The target was an archaeal DUF4258 domain-containing protein, or possibly one domain of it: MIYLYIPRYLFGQGRKILLSSHALQRADQRRISIELVRNALLCGKCEKTGKNSLRFCKRFRKGIVVCVAVQKNEVILVKTVEWKKS

The starting binder was a nanobody, numbered here sequentially along its chain: QVQLQESGGGLVQAGGSLRLSCAASGSTSNIFAMGWYRQAPGKEREFVAAIFIAGNTYYADSVKGRFTISRDNAKNTVYLQMNSLKPEDTAVYYCAVGKNISSRNQYWGQGTQVTVSS

Predicted starting complex, target first:
């Protein structure tokens, strides 16, 4: 598991991002570097896709990385990552 | 390149209510969090309330139970319902927007004056 700590920049409220074992396996299988995953989570577009569900997207030279996550309190648990098909 | 337009400020008697609005325009697809700060003359700007894209809300202790923040995703607009206003709530209220999870509050409104008289 990989753990990202977000400083309290937004309204004094910190965030923690946890990449699940499944998300790490998918990143490896799909050849998505952890650097790209981190960048998509930190700097990508975020949209709400359900009650507690979020999707982070960012375009890179190699394609669009999509991170599917759930929000629990101050923790964002990344469930899976993938390249978006064009 | 998000532009913020506050409205709803004014003069009100203690115990009264006001509703502030802040409409975001421009590149609004990356709005992760919206909220309000306030600044009284000679004091540091202080946090008031925030609402994040997942719907979770946060309030300063001084306004809990009196203020309610809400968000209209279709209009990219944040609201602050201010009830039971006190003279110490007098300040310029600033809307702020964070585009992504890691950004510092990157976009600010020009502010709207709220004055609460006794």
């Amino acid at each position: 598991m990989i753990y990202l700590y977000i400083p309290r920049y937004l309204f004094g409220q910190g965030r923690k991002i946890l990449l699940s074992s499944h998300a790490l396996q998918r990143a490896d299988q799909r050849r998505i570097s952890i650097e790209l995953v981190r960048n998509a989570l930190l700097c990508g577009k975020c949209e709400k896709t359900g009650k507690n569900s979020l999707r982070f997207c960012k375009r890179f030279r190699k394609g669009i990385v999509v991170c599917v996550a759930v929000q629990k309190n101050e923790v964002i648990l990344v469930k899976t990552v993938e390249w978006k098909k064009s | 390149q998000v532009q913020l337009q506050e409205s709803g400020g004014g003069l009100v008697q203690a115990g009264g209510s006001l509703r502030l609005s802040c409409a975001a325009s421009g590149s609004t697809s990356n709005i992760f969090a919206m909220g309000w700060y306030r600044q009284a003359p000679g004091k540091e700007r202080e946090f008031v309330a925030a609402i994040f894209i997942a719907g979770n809300t946060y309030y300063a202790d001084s306004v809990k139970g009196r203020f309610t923040i809400s968000r209209d995703n279709a209009k990219n607009t944040v609201y602050l319902q201010m009830n039971s206003l006190k003279p110490e709530d007098t300040a310029v209220y600033y809307c702020a927007v964070g585009k992504n999870i890691s950004s510092r509050n990157q976009y600010w409104g020009q502010g709207t004056q709220v004055t609460v008289s006794s």

The site combined a target loop running from Tyr9 to Gln13, a helix carrying Leu42, and strands bearing Arg15, Cys46 and Gln71. The binder's Ala33, Tyr37, Phe47, Ala50, Phe52 and Ala96 gathered around target Phe11, while CDR3 reached across to target Leu42. All structures and binding effects described here are computed predictions, not measurements.

Trial 1 introduced M34N in CDR1 with S102Y and R104P in CDR3, and was predicted to diminish binding sharply. Ser102 had hydrogen-bonded to the backbone of target Leu42, and Arg104 to target Tyr9, whereas Met34 only grazed target Phe11. The variant could not be placed reliably, so the cause remained uncertain. The starting design stayed the current lead.

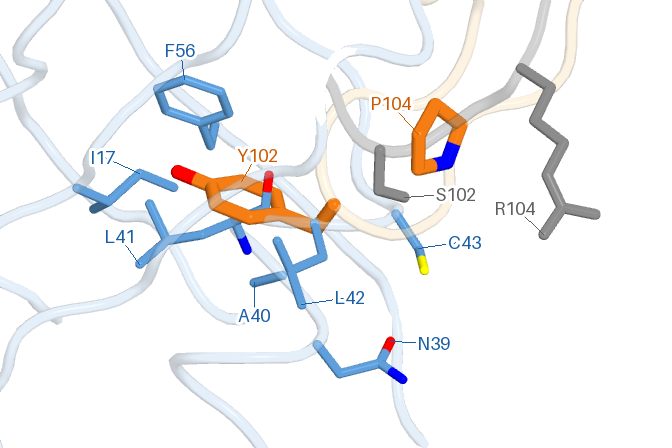
S102Y and R104P near target Leu41, Leu42 and Cys43, with the variant laid onto the earlier pose (old side chains gray, new ones orange, target residues blue). Throughout, dashed lines are the polar contacts of just the one model drawn; the description keeps to bonds found in a majority of the models.

Trial 2 paired A54L and Y58K in CDR2, which were predicted to boost binding. Ala54 had reached only target Gln71, but the longer leucine also lay against the target's Lys48, Asn52 and Leu54. Lys58 kept the tyrosine's contact with target Gln13 and added a salt bridge to target Glu74. Either the broader packing or the charge pairing could have helped, and both mutations entered the current lead.

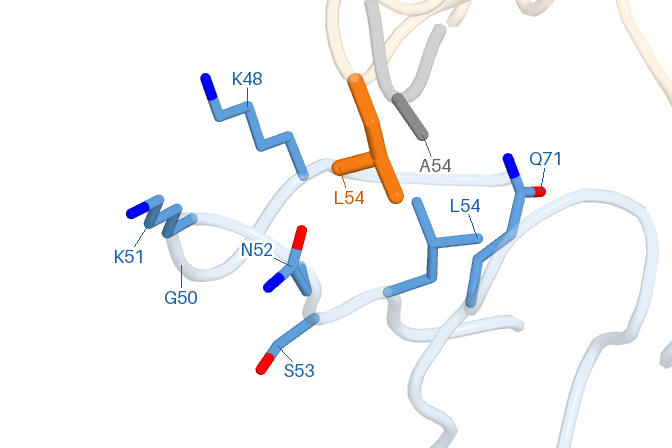
A54L beside the target's Lys48, Asn52, Leu54 and Gln71.

In trial 3, I53T and N56P in CDR2 brought a large predicted loss of binding. Ile53 had rested on target Cys46, Glu47 and Lys48, while Asn56 skimmed target Arg15 and Gln71. Threonine offers less nonpolar surface and proline restricts the backbone, but without a dependable model of the complex these were only possibilities.

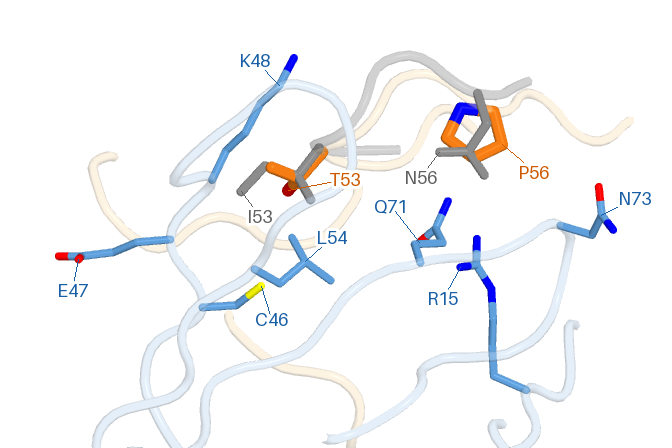
I53T and N56P near target Arg15, Cys46, Glu47, Lys48 and Gln71.

Trial 4 combined F32Y, N56D and Q106T, one in each CDR, and was predicted to boost binding greatly. Asp56 turned the asparagine's glancing contacts into a salt bridge with target Arg15 and a hydrogen bond to target Gln71. Tyr32 stayed on target Cys46 but left target Leu10, which Thr106 touched as the glutamine had. The new charge pair was the most evident explanation, though it was not tested alone. All three mutations joined the current lead.

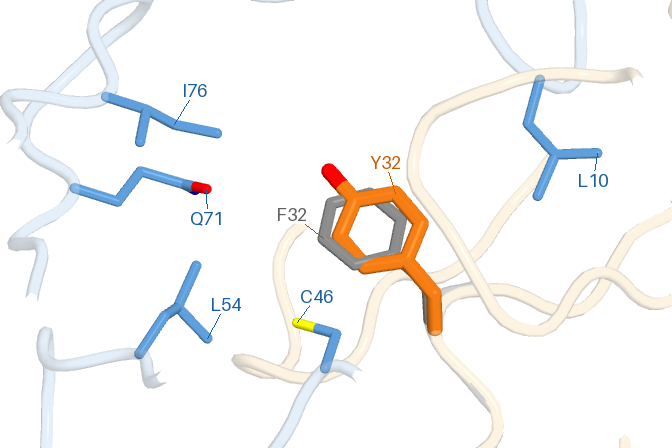
F32Y near target Leu10 and Cys46.

M34F and I101L, in trial 5, left predicted binding about the same. Like methionine, Phe34 scarcely reached target Phe11. In CDR3, Leu101 kept the isoleucine's contact with target Phe56 and backbone hydrogen bond to target Leu10, while exchanging target Tyr9 for Leu42. Similar hydrophobic side chains seemed interchangeable there, and neither mutation was kept.

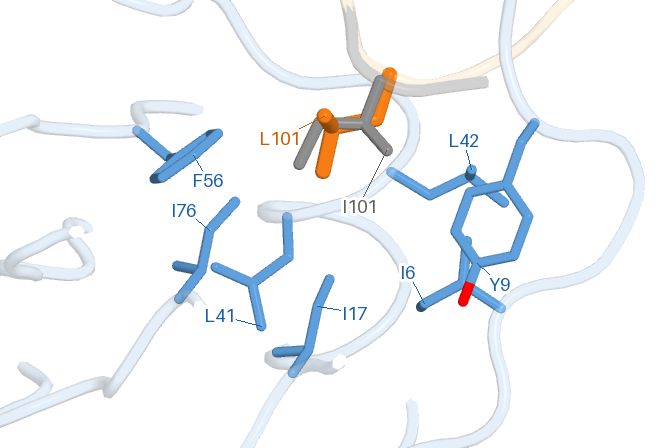
I101L among target Tyr9, Leu42 and Phe56.

Trial 6 tested D56K with G98A in CDR3, and predicted binding fell steeply. Lys56 lost the aspartate's salt bridge to target Arg15 and its hydrogen bond to target Gln71. Ala98, like the glycine, made only faint contact. Reversing the charge beside an arginine was the likelier cause, and the current lead stood.

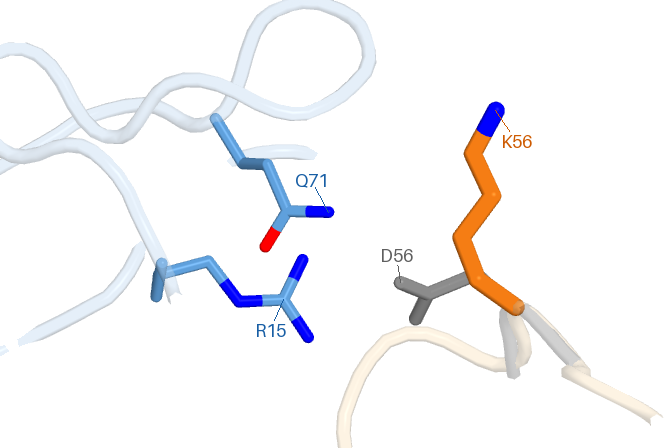
D56K near target Arg15 and Gln71.

Trial 7 made F52T in CDR2 and N100T in CDR3, a pair predicted to diminish binding severely. Phe52 had lightly touched target Gln13 and Arg15, and threonine grazed only the latter. Thr100 kept target Cys43 but lost target Leu42. The salt bridge from binder Asp56 also vanished, suggesting that the aromatic ring may have supported its CDR2 neighbours.

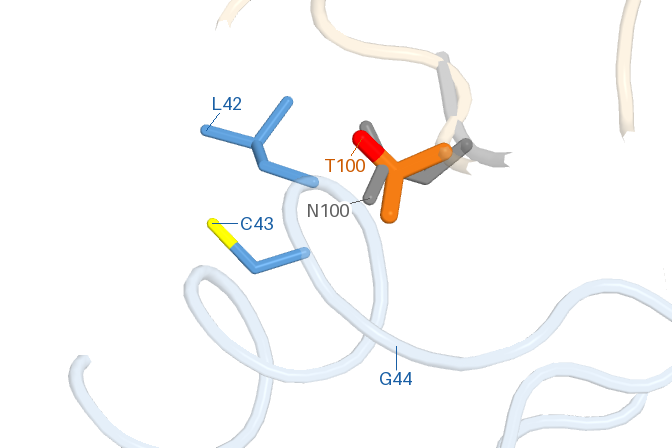
N100T beside target Leu42 and Cys43.

Trial 8 placed three leucines in CDR3, G98L, K99L and S103L, and was predicted to diminish binding. Leu98 made firmer contact than glycine, against target Leu10 and Phe11, while Leu99 had no lasting partner. Leu103 touched target Leu10 but lost the serine's backbone hydrogen bond to target Arg8. Binder Ile101 lost its bond to target Leu10 too, so the added bulk may have displaced the loop.

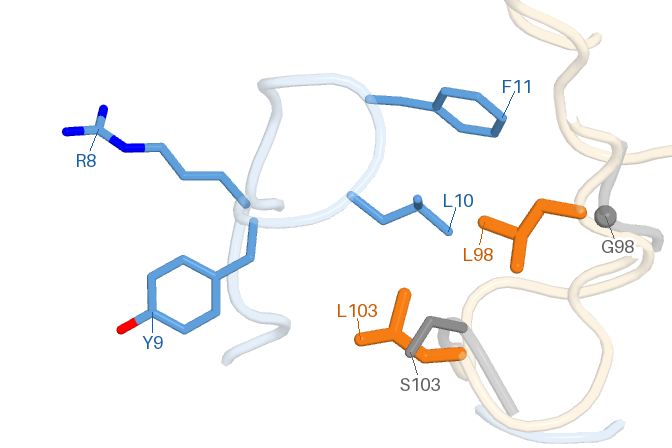
S103L and G98L along target Arg8 to Phe11.

With I53L, I101E and S102P, trial 9 was predicted to diminish binding greatly. Leu53 no longer reached target Lys48, and Pro102 shifted from target Leu42 to Cys43. Glu101 bonded to the Leu42 backbone but gave up the isoleucine's packing against target Tyr9 and Phe56. A charge is probably costly in such nonpolar surroundings, and proline cannot donate a backbone hydrogen bond.

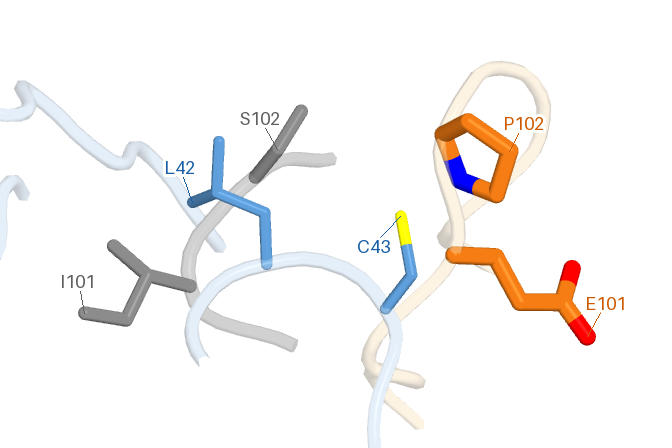
I101E and S102P near target Leu42 and Cys43, with the old binder laid onto the new pose.

Trial 10 changed CDR2 with A50W and K58R, which were predicted to diminish binding. Arg58 preserved the salt bridge to target Glu74 and added a hydrogen bond to target Gln13, remaining, like lysine, near the positive target Arg15. Trp50 still met target Phe11, but binder Phe47 lost its contact with that ring, hinting that tryptophan crowded the pocket.

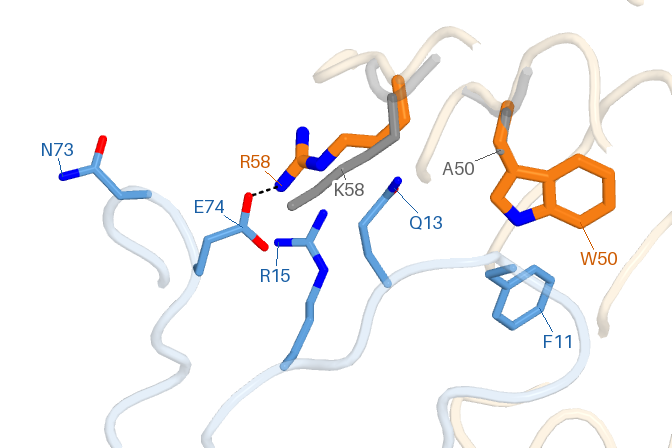
K58R and A50W near target Phe11, Gln13, Arg15 and Glu74.

Predicted binding dropped heavily with Y32H, A96Q and T106I in trial 11. His32 moved from target Cys46 to Leu10, and Ile106 only brushed Leu10, where threonine had packed. Gln96 put a larger, polar side chain against target Phe11. CDR3 also lost backbone hydrogen bonds to target Arg8 and Leu10, but no single mutation could be blamed.

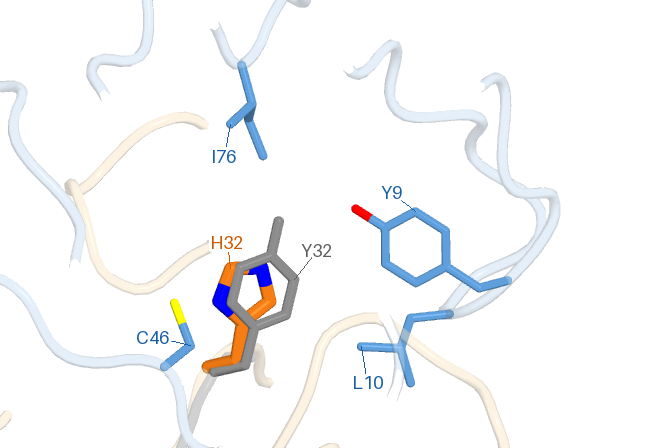
Y32H near target Leu10 and Cys46.

Trial 12 joined N30D in CDR1 to S102F and was predicted to diminish binding strongly. Asp30 lay against target Lys45 as the asparagine had, without forming a salt bridge. Phe102 merely grazed target Arg8 and Leu42, whereas serine had sat against Leu42. The neighbouring CDR3 backbone bonds disappeared, perhaps because the ring did not fit.

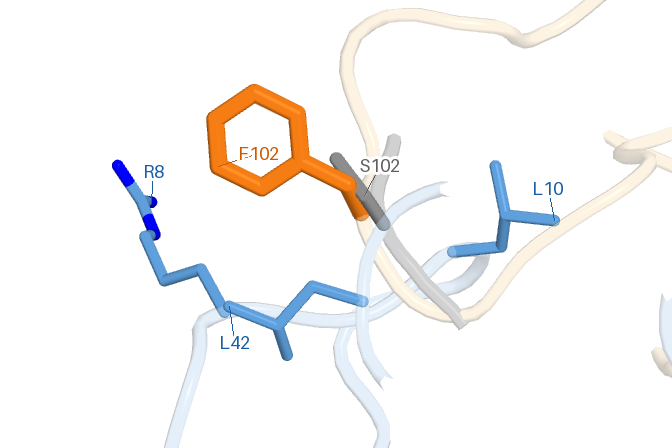
S102F near target Arg8, Leu10 and Leu42.

In trial 13, N100H and R104K made no appreciable difference to predicted binding. His100 traded contact with target Leu42 for a hydrogen bond to the backbone of target Cys43. Arg104 had by then only skimmed those residues, and lysine made no stable contact, so little seemed to be at stake. The current lead was unchanged.

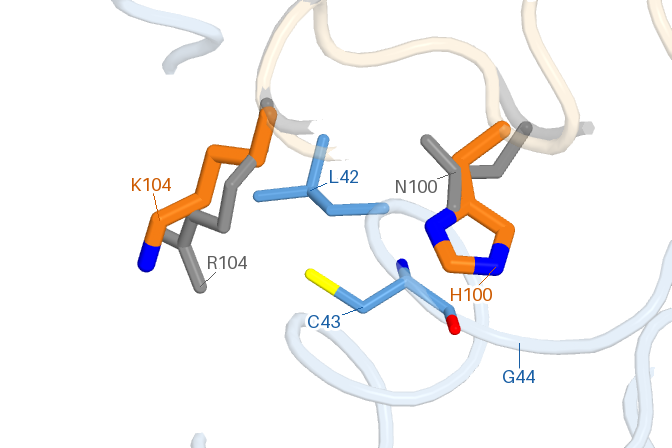
N100H and R104K near target Leu42, Cys43 and Gly44.

Trial 14 combined G98A with S103G and was predicted to boost binding. The methyl group of Ala98 settled against target Phe11, where glycine had only brushed target Leu10. Gly103 gave up the backbone hydrogen bond to target Arg8. Elsewhere, binder Tyr32 gained hydrogen bonds to target Gln13 and Arg15, and Tyr37 to the backbone of target Tyr9. Glycine's flexibility may have let the interface resettle. Both mutations passed into the current lead, and this tolerance of Ala98 pointed further to D56K as the problem in trial 6.

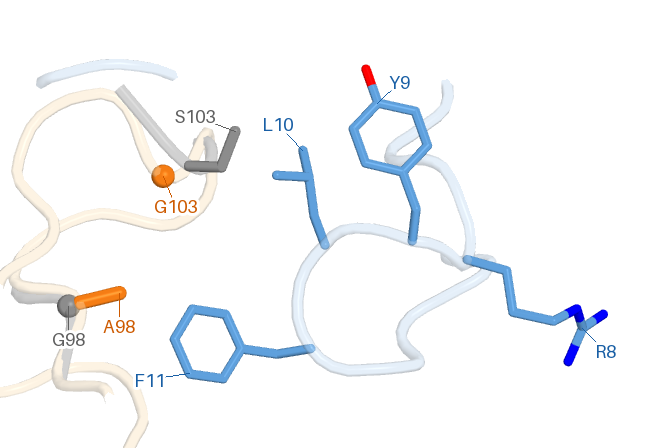
S103G and G98A along target Arg8 to Phe11.

N30D and T106D, tested in trial 15, were predicted to diminish binding by a wide margin. Asp30 again touched target Lys45 without pairing with its charge. Thr106 had come to rest on target Phe11, and aspartate lost that contact, plausibly because a carboxylate prefers water to an aromatic ring. N30D had now appeared in two large predicted losses, so it could not be cleared either.

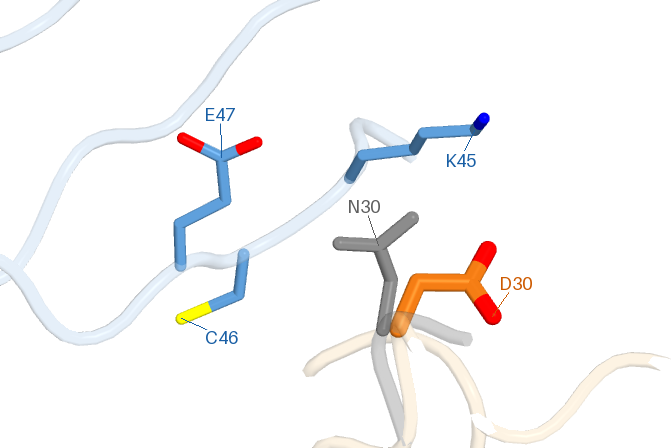
N30D beside target Lys45, Cys46 and Glu47.

Trial 16 altered CDR2 with F52L and L54I, and predicted binding declined sharply. Ile54 touched the same target residues as the leucine. Phe52, however, had spanned target Phe11, Gln13 and Arg15, while Leu52 barely reached Arg15. Together with trial 7, this suggested that the position needed a broad, flat ring.

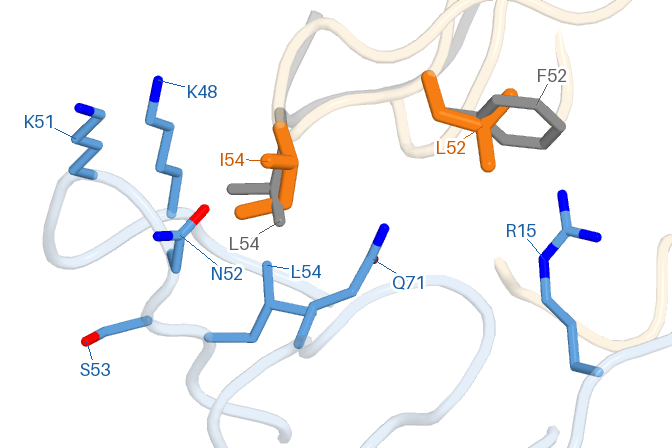
L54I and F52L near the target's Arg15, Lys48, Leu54 and Gln71.

Trial 17 brought together L54F, K58Y and S102I, which were predicted to diminish binding markedly. Phe54 extended the leucine's contacts to target Lys51 and Ser53, but Tyr58 forfeited the salt bridge to target Glu74. Ile102 packed against target Ile6, Arg8 and Leu42 while losing the serine's hydrogen bonds to the Leu42 backbone. The extra packing apparently could not replace those polar interactions.

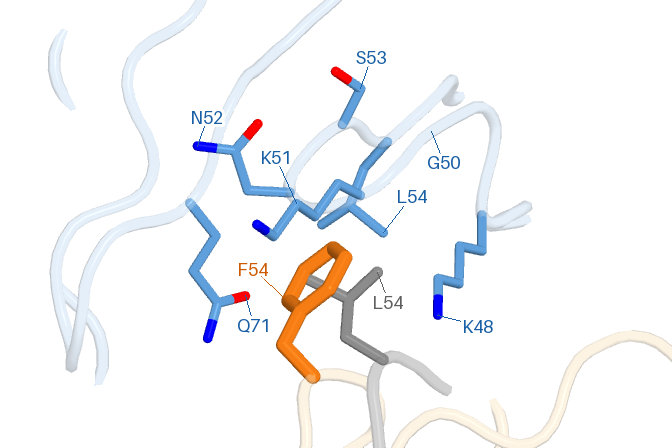
L54F beside the target's Lys48, Lys51, Asn52, Ser53 and Gln71.

The best design overall came from trial 14 and carried F32Y, A54L, N56D, Y58K, G98A, S103G and Q106T. It had a confidently modelled interface and was predicted to bind far better than the start: QVQLQESGGGLVQAGGSLRLSCAASGSTSNIYAMGWYRQAPGKEREFVAAIFILGDTKYADSVKGRFTISRDNAKNTVYLQMNSLKPEDTAVYYCAVAKNISGRNTYWGQGTQVTVSS

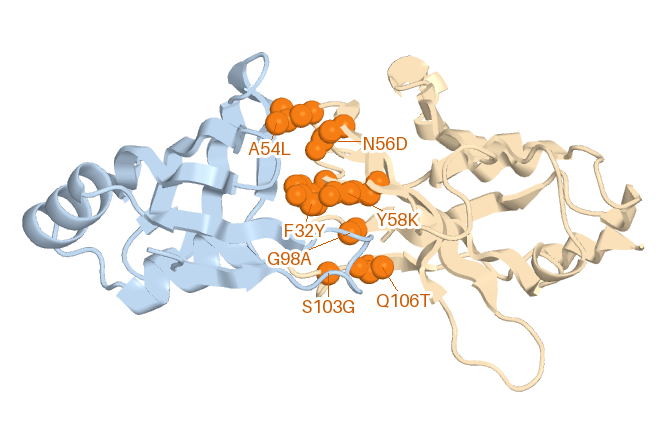
The final complex, with the target pale blue, the binder pale orange and side chains that differ from the start as orange spheres.

Because mutations were tested in groups, the preferences at single positions remained inferences. The predictions favored a close-fitting pocket for target Phe11, with aromatic walls at binder positions 37, 47 and 52, alanines at 33, 50, 96 and 98, and threonine at 106. They favored complementary charges in CDR2, with Asp56 facing target Arg15 and Lys58 facing target Glu74. Nearby, Tyr32 supplied hydrogen bonds, and hydrophobic Ile53 and Leu54 covered the target surface around Lys48. In CDR3, they favored isoleucine or leucine at 101, a small serine at 102 to bond with the backbone of target Leu42, and glycine at 103.

The changes to avoid, on these predictions, were bulky residues in the Phe11 pocket, loss of the ring at 52, a positive charge at 56, acidic residues at 30, 101 or 106, and large side chains or proline at 102.